Mutating a nanobody against bacterial FabG

A leucine on the face of a helix is the landmark of this site on FabG, the bacterial 3-oxoacyl-[acyl-carrier-protein] reductase of fatty acid synthesis. Small residues surround it, with a proline and a histidine toward one end, an acidic loop past the other, and a strand nearby. All the structures and binding effects below came from computer prediction, and none from a bench experiment.

Target sequence: MVLDVNLKGVFNLTRHVGPYMQAQGSGSVINISSVVGVFGNIGQANYAATKAGLIGLTKTWAKEFSMKGGNVRVNAIAPGYTMTDILKTVPQEMLDKFAAMTMLGRLGQPHEIASAALFLASDESGYITGQVLQVDGGMRL

Starting nanobody (VHH): QVQLVESGGGLVQAGGSLRLSCAASGFTFGILAMAWYRQAPGKEREWVAAIIVENGRTKYADSVKGRFTISRDNAKNTVYLQMNSLKPEDTAVYYCYVISEGSYWGQGTQVTVSA

Folding the sequences together gives this model.
């Protein structure tokens, strides 16, 4: 129950922006997936399917947007449990459990996701495409 | 409805200044980062500057360091790019870019720097 509410709150909107961004002529498309899309989670079938679909689209669009000399890179970030305003309402006992599920022993912060996204958007990641970057503290299922 | 409204582009002489603005609205999920990209005629779109909303950390492309400053106004949910000491090589369409629950691009504003 609590896990379903918190995960839904962290990733409560799903957007398919890849084709739209290619039409805008962008050099980097970043999809926001989830560790739930990578691993699945009990009680989150629809969310998991949506987020897993973004992973498939990321890989497909990376291939398509590089065809015929194309220079649009396409990557996804799969965040783990991240301290958002919604997650701050979760009892501390559950936050401690989420933290224990990670190798780093803590939840992520929004700026840590933002930093990864900015790296993938910049020239510094110019050789990276078709990848799913898990920013999840080494979360173990 | 998500909207990104860019303004402040125009024609300027080399050595001059411009200030670009991008007003972001309609986001229900918090904005994580805002950035500026540019695309010159015949070239690929390139990153220019970024700011992380949570902690205000900024980063710049080497080609604009010391000349451009990115900042934001929390009250207006607006990001700015102050462009000083402009060069003809800065001529491009400048795009606002926002990371929230996904990534979003503005429509672009033209900056033209004459010799």
């Amino acid at each position: 129950m609590v896990l379903d509410v918190n995960l839904k709150g962290v990733f409560n909107l799903t957007r398919h922006v890849g084709p739209y961004m290619q039409a805008q002529g962008s050099g980097s498309v970043i999809n926001i997936s989830s560790v739930v899309g990578v691993f699945g989670n009990i009680g989150q079938a629809n969310y998991a399917a949506t987020k897993a679909g973004l992973i498939g689209l990321t890989k497909t669009w990376a291939k398509e947007f590089s065809m015929k000399g194309g220079n649009v890179r396409v990557n996804a970030i799969a965040p783990g449990y991240t301290m958002t305003d919604i997650l701050k309402t979760v009892p501390q006992e559950m936050l401690d459990k989420f933290a224990a599920m990670t190798m780093l022993g803590r939840l992520g912060q929004p700026h840590e996701i933002a930093s990864a996204a900015l790296f993938l958007a910049s020239d510094e990641s110019g050789y990276i495409t078709g990848q799913v970057l898990q920013v999840d503290g080494g979360m173990r299922l | 409805q998500v909207q990104l409204v860019e303004s402040g582009g125009g024609l300027v002489q080399a050595g001059g200044s411009l200030r670009l603005s991008c007003a972001a609205s309609g986001f229900t999920f918090g904005i994580l980062a805002m950035a500026w990209y540019r695309q010159a005629p015949g070239k690929e779109r390139e990153w220019v500057a970024a700011i992380i909303v949570e902690n205000g950390r900024t980063k710049y492309a080497d080609s604009v360091k010391g000349r451009f400053t990115i900042s934001r106004d929390n009250a207006k949910n607006t990001v700015y790019l102050q462009m000083n000491s402009l060069k003809p090589e800065d001529t491009a369409v400048y795009y606002c870019y926002v990371i929230s629950e996904g990534s979003y691009w503005g429509q672009g504003t033209q900056v033209t720097v004459s010799a």

Numbering runs sequentially along each chain and follows no antibody scheme. In the starting model, the nanobody's CDR1 and CDR2 covered the target helix from P110 to that leucine, L118. CDR3 reached the strand around target I30, and framework residues met target S26, A121 and S122. Each variant was compared with the parent, meaning the best design up to that point. Mutations are always in the binder.

1. I52L/S100R/E101R changed one CDR2 residue and two in CDR3. I52 had rested against target H111, A114, S115 and L118, S100 had grazed target I32, and E101 had touched target L13. Owing to these mutations, the predicted complex weakened. The variant could not be placed reliably, so there were no new contacts to read. Reshaping a central side chain or putting adjacent arginines into CDR3 could each have been responsible. The starting design remained the parent.

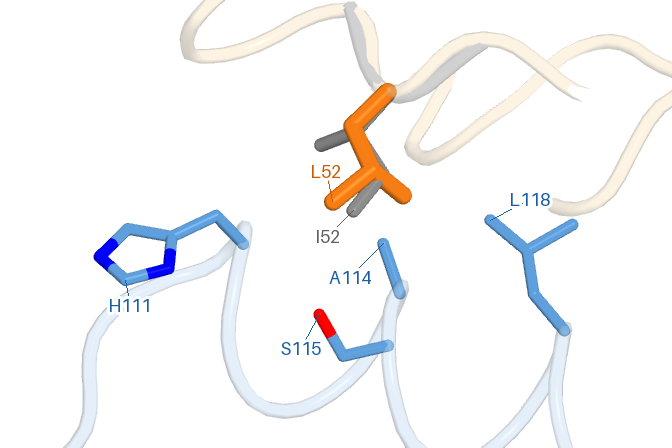
I52L laid onto the parent's pose beside target H111, A114, S115 and L118, with the old side chain gray, the new one orange and target residues blue. Dashes in these pictures mark polar contacts in a single prediction; the description keeps to bonds found in a majority of the models.

2. T28F/L32I/E101K altered CDR1 and CDR3. Binder T28 had no consistent partner, L32 had leaned on target P110, I113 and A114, and E101 on target L13. Binding was evaluated for the set, which hurt it in the prediction. No dependable binding mode emerged, and the set was dropped. It shared a charge reversal at 101 with the previous variant, which made that a suspect, though neither variant tested it alone.

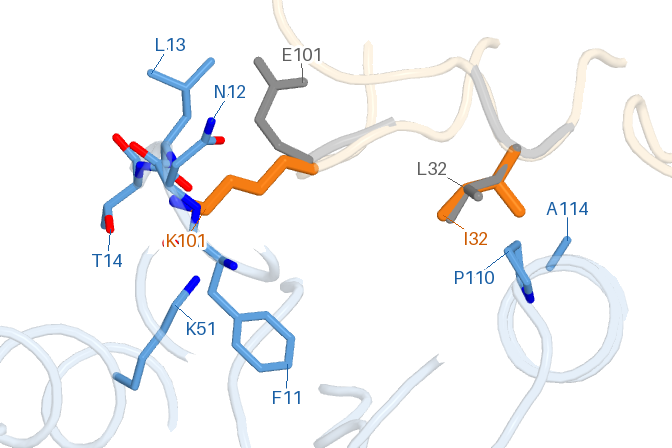
E101K and L32I laid onto the parent's pose, with target residues including L13, K51, P110 and A114.

3. S103M replaced a CDR3 serine that had hydrogen-bonded to the backbone of target I30. The mutation was predicted to make the nanobody a looser binder than the parent, and the model no longer settled on a position for it. Methionine has no hydroxyl and is much longer than serine, so I would infer that this spot against the strand suited a short side chain able to bond to the backbone. Serine stayed.

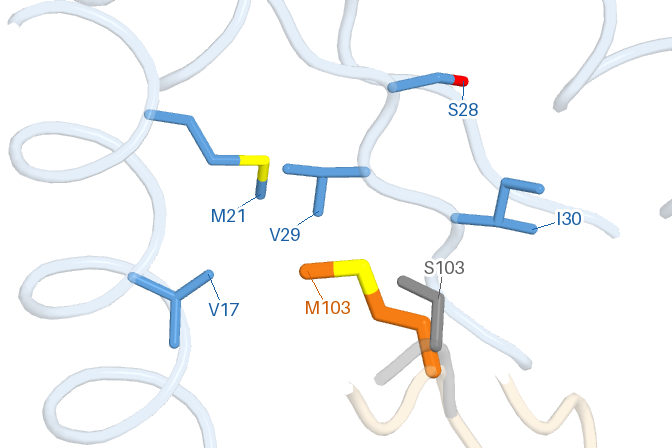
S103M with target V17, M21, S28, V29 and I30.

4. Y97V/E101D/Y104D fell entirely in CDR3. Y97 had lightly brushed target S28, I30 and A121, E101 had touched target L13, and Y104 had no steady partner. The computed effect on binding was detrimental, and the docking became uncertain. Losing two aromatic rings might have removed support for the loop, or aspartate might have been too short at 101, but the contacts could not distinguish these ideas. None of the three was kept.

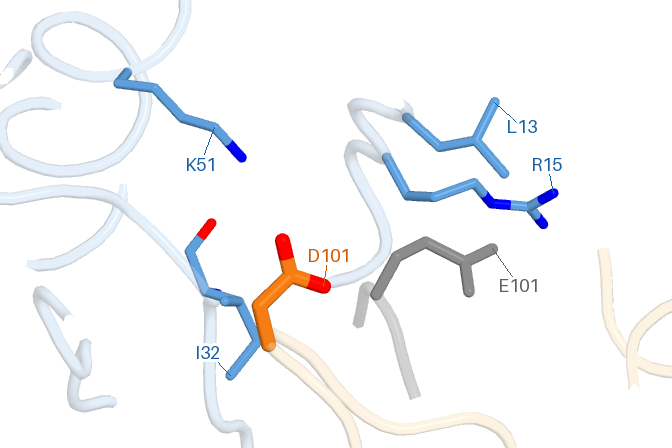
E101D laid onto the parent's pose near target L13, R15, I32 and K51.

5. L32I/K59R paired two conservative swaps. L32 in CDR1 had lain against target P110, I113 and A114, and K59 in CDR2 had formed a salt bridge with target E124. The variant lost predicted affinity, gave no trustworthy complex and was set aside. L32I had now appeared in two unfavorable sets. Isoleucine branches closer to the backbone than leucine and may have fitted the helix less well, although this mutation was never tested by itself.

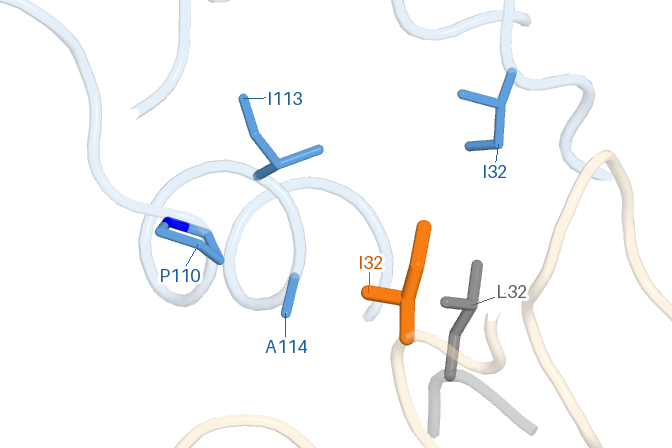
L32I with target I32, P110, I113 and A114.

6. K59R/I99V/G102M combined the same CDR2 swap with two in CDR3. K59 had paired with target E124, I99 had touched target A117, and G102 had only skimmed target I32. The calculations indicated that the set favored complex formation, and it became the parent. R59 traded the salt bridge for a hydrogen bond to target S115, V99 kept the A117 contact, and M102 reached target L13. Binder N55 also picked up target H111. New nonpolar contact from methionine was a plausible contributor, but the credit could not be divided. Arginine at 59 was at least acceptable here, which cast more suspicion on L32I.

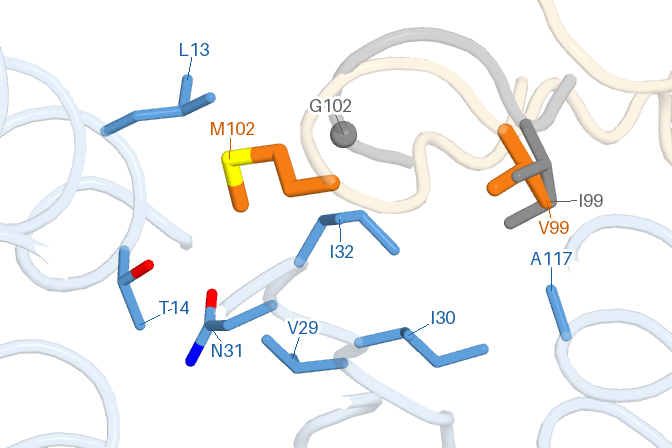
G102M and I99V with target residues including L13, I30, I32 and A117.

7. Y97G removed a CDR3 ring that, in the new parent, sat against target L118 and A121. Owing to this single mutation, the modelled complex weakened sharply and lost any well-defined arrangement. Glycine probably left a hollow over a nonpolar patch and made the base of the loop more flexible. The earlier set containing valine here was also consistent with a need for a large side chain. Tyrosine was retained.

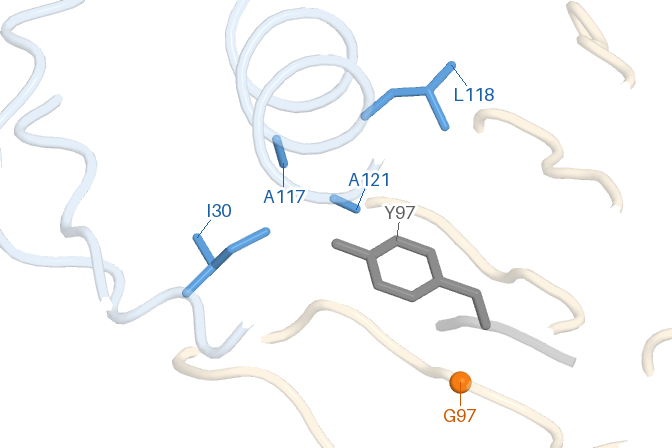
Y97G with target I30, A117, L118 and A121.

8. E54R reversed a charge in CDR2. E54 had lain against target P110 and H111 and hydrogen-bonded to the H111 backbone. When binding was computed, the mutation hurt it badly, and no credible docking remained. A carboxylate can accept a hydrogen bond from a backbone NH, whereas the arginine side chain is a donor with the opposite charge. Losing that acceptor was the likely problem, and the parent kept its glutamate.

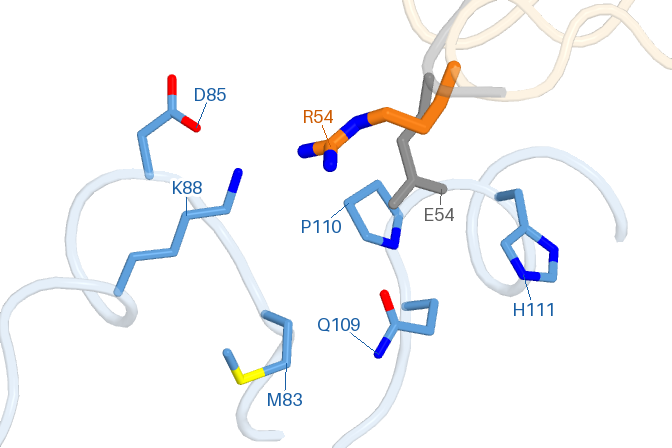
E54R with target residues including K88, Q109, P110 and H111.

9. E101L changed a CDR3 residue whose backbone, in this parent, hydrogen-bonded to the backbone of target I32. It was predicted to make the nanobody a far looser binder, with no reliable placement on the target, and was discarded. The contacts did not explain this, since leucine has the same backbone atoms. Perhaps the glutamate side chain helped shape the loop or suited the local electrostatics, which would also fit the earlier sets with arginine, lysine or the shorter aspartate here.

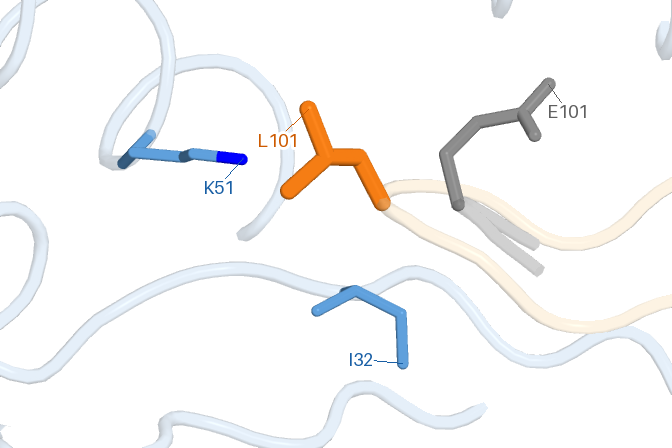
E101L with target I32 and K51.

10. A33V/S103T slightly enlarged two small residues. A33 in CDR1 had touched target L118. S103 in CDR3 had lain against target I30, pairing backbones with it and bonding through its hydroxyl to the backbones of target S28 and I30. The predicted effect on binding was strongly favorable, and this became the parent. V33 contacted both A114 and L118, while T103 kept the I30 bonds, gave up S28 and gained contact with target V29. Elsewhere, binder L32 reached target I32, R59 reached L118, and V99 moved from A117 to I30. Binder Y37 stopped pressing against A121, and W105 lost a bond to the S28 backbone. Valine presumably filled space on the helix, and threonine added a methyl while keeping the hydroxyl that methionine had lacked. Neither was tested separately.

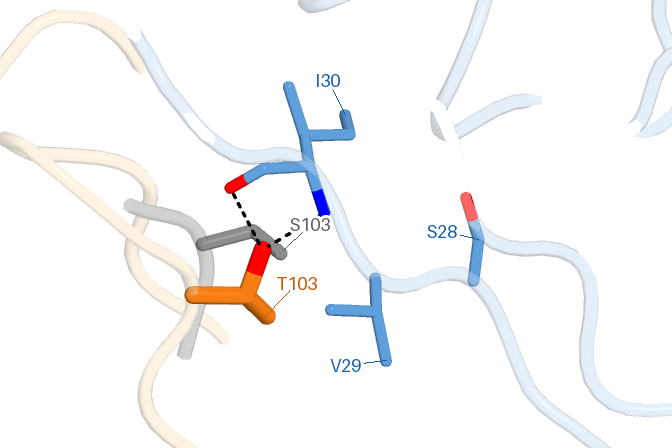
S103T with target S28, V29 and I30.

11. E54F put an aromatic ring in place of the glutamate that touched target P110 and H111 and bonded to the H111 backbone. The variant lost a great deal of predicted affinity and was not kept. F54 still touched H111, but the P110 contact and the hydrogen bond were gone, and binder A50 came away from target L118. A ring beside the histidine apparently could not make up for the missing polar anchor.

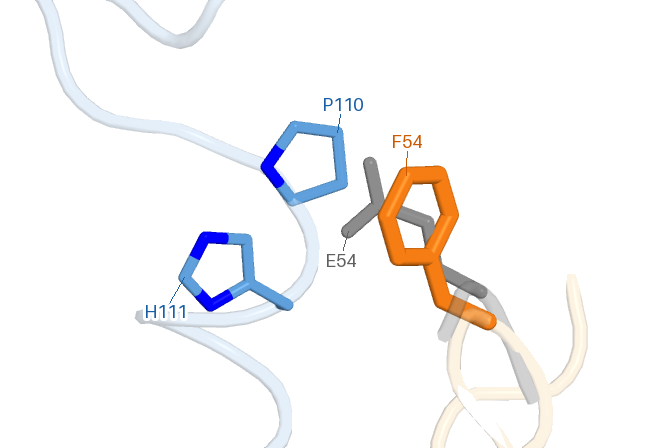
E54F with target P110 and H111.

12. E54M offered a flexible, uncharged chain of similar length at the same position against target P110 and H111. The calculations indicated that it disfavored complex formation, though less severely than phenylalanine. M54 touched both residues but made no hydrogen bond, while binder V33 lost target A114 and A50 lost L118. Because the local packing survived, this pointed to the carboxylate as the missing piece. E54 stayed.

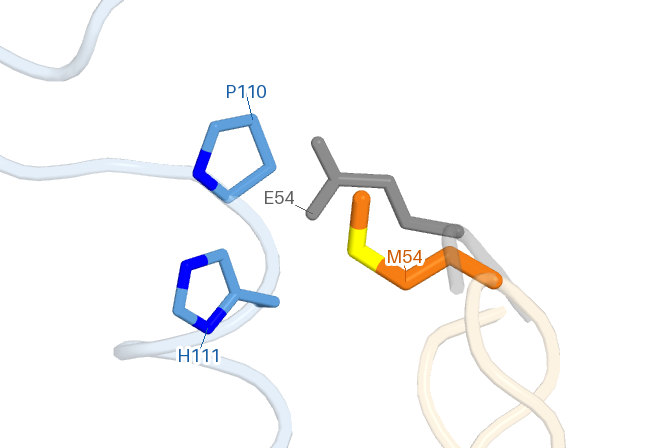
E54M with target P110 and H111.

13. I52L, this time alone, changed the CDR2 residue lying across target H111, A114, S115 and L118. Owing to this swap, the predicted complex weakened greatly, so isoleucine remained. L52 held on to A114, S115 and L118 but lost H111, and binder A50 again lost L118. Those modest changes did not fully explain so large a drop. My reading was that isoleucine's early branch fitted the helix or steadied CDR2 in a way its isomer could not, which may also have mattered in the first variant.

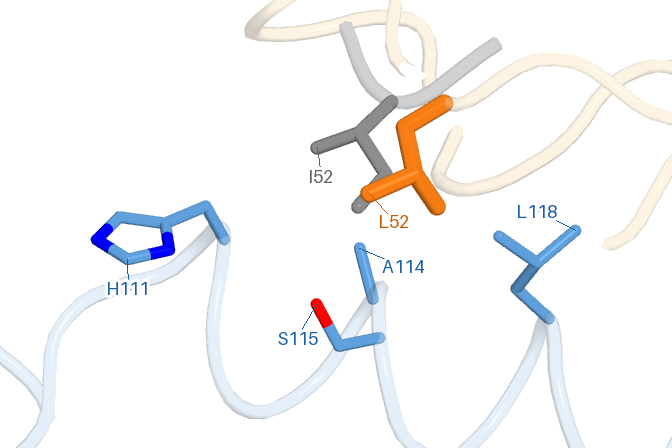
I52L with target H111, A114, S115 and L118.

14. A50G deleted a CDR2 methyl group that had touched target L118. Binding was evaluated for the mutation, which helped it in the model, and the variant became the parent. G50 hardly contacted L118, but framework W47 gained contact with target A121. Removing the methyl may have let the neighboring tryptophan settle closer to the helix. It also suggested that the A50 contact lost in the last three variants was a symptom of their trouble more than its cause.

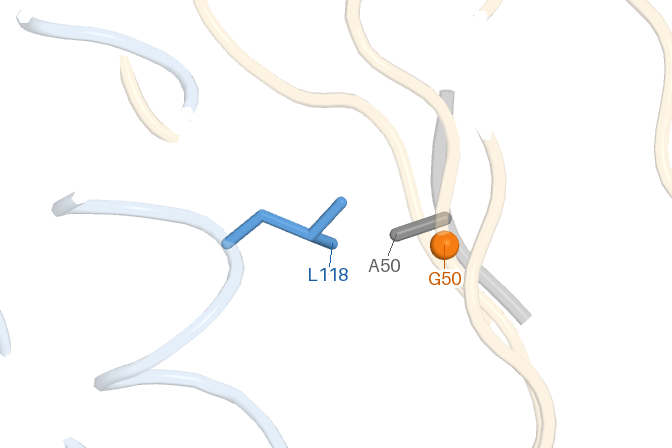
A50G with target L118.

15. E54N/V99Q/E101Q introduced amides in CDR2 and CDR3. E54 had held target P110 and H111, V99 had touched target I30, and E101 had paired backbones with target I32. The set was predicted to make the nanobody a looser binder and was not adopted. Q99 and Q101 kept the old contacts and added side-chain bonds to the I30 and I32 backbones, respectively. However, N54 only touched H111, without bonding to it, binder R45 lost target S26, and T103 lost its backbone pairing with I30. The new bonds seemingly did not repay these losses, though no single mutation could be blamed.

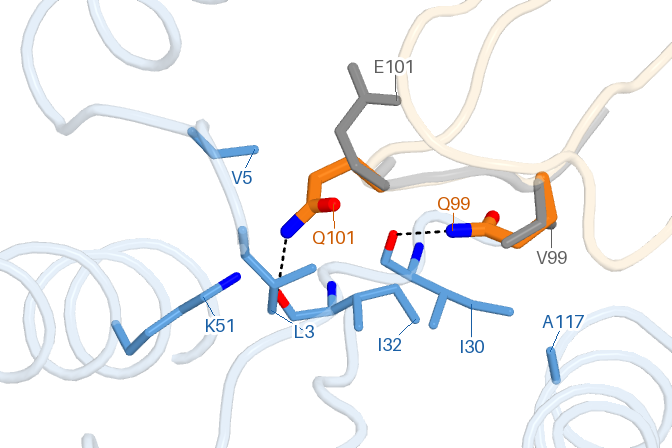
E101Q and V99Q with target residues including I30, I32, K51 and A117.

16. G50L/S100D/E101L changed the CDR2 glycine that skimmed target L118, the CDR3 serine that grazed target I32, and the glutamate paired with the I32 backbone. The computed effect on binding was strongly detrimental, leaving no convincing complex, and the parent stood. E101L had already been costly alone in an earlier parent and might have sufficed here. Leucine could also have crowded a spot where glycine outdid alanine, while the part played by aspartate remained unknown.

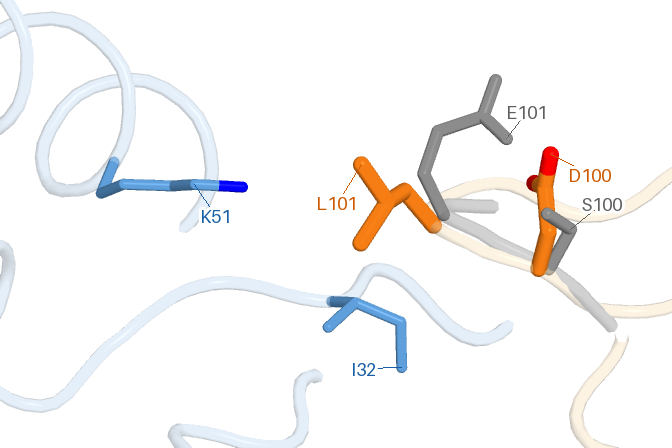
E101L and S100D laid onto the parent's pose near target I32 and K51.

The best design overall was variant 14, carrying A33V/A50G/K59R/I99V/G102M/S103T. It was predicted to bind far better than the start, with a confidently modelled interface.

Final sequence: QVQLVESGGGLVQAGGSLRLSCAASGFTFGILVMAWYRQAPGKEREWVAGIIVENGRTRYADSVKGRFTISRDNAKNTVYLQMNSLKPEDTAVYYCYVVSEMTYWGQGTQVTVSA

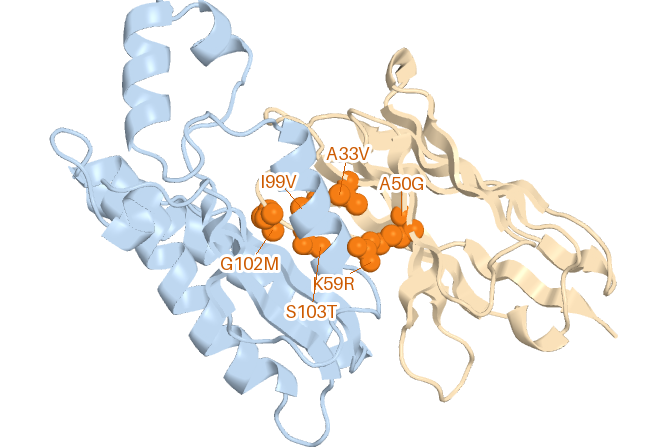
The whole final complex, with the target pale blue, the binder pale orange and side chains that differ from the start as orange spheres.

On the target helix around A114 and L118, the predictions favored closely fitted nonpolar side chains: binder L32, V33 and especially I52, with glycine at 50 beside W47 and a large ring at 97 over target A121. Polar groups held the ends, with binder E54 bonded to the target H111 backbone and R59, in the final model, touching L118 and F119 and forming a salt bridge with E124. Framework Y37 bonded to the target A121 backbone, and E44 and R45 met target S26.

Along the target strand, the predictions favored CDR3 pairing its backbone with I30 and I32, with glutamate at 101, a short hydroxyl-bearing residue at 103, and V99 against I30. M102 came with an improved set but had no clear contact in the final model. They disfavored every tested replacement of E54 or E101, leucine at 52, glycine at 97 and methionine at 103. Isoleucine at 32 and bulk at 50 also looked unfavorable, though only in combination with other mutations.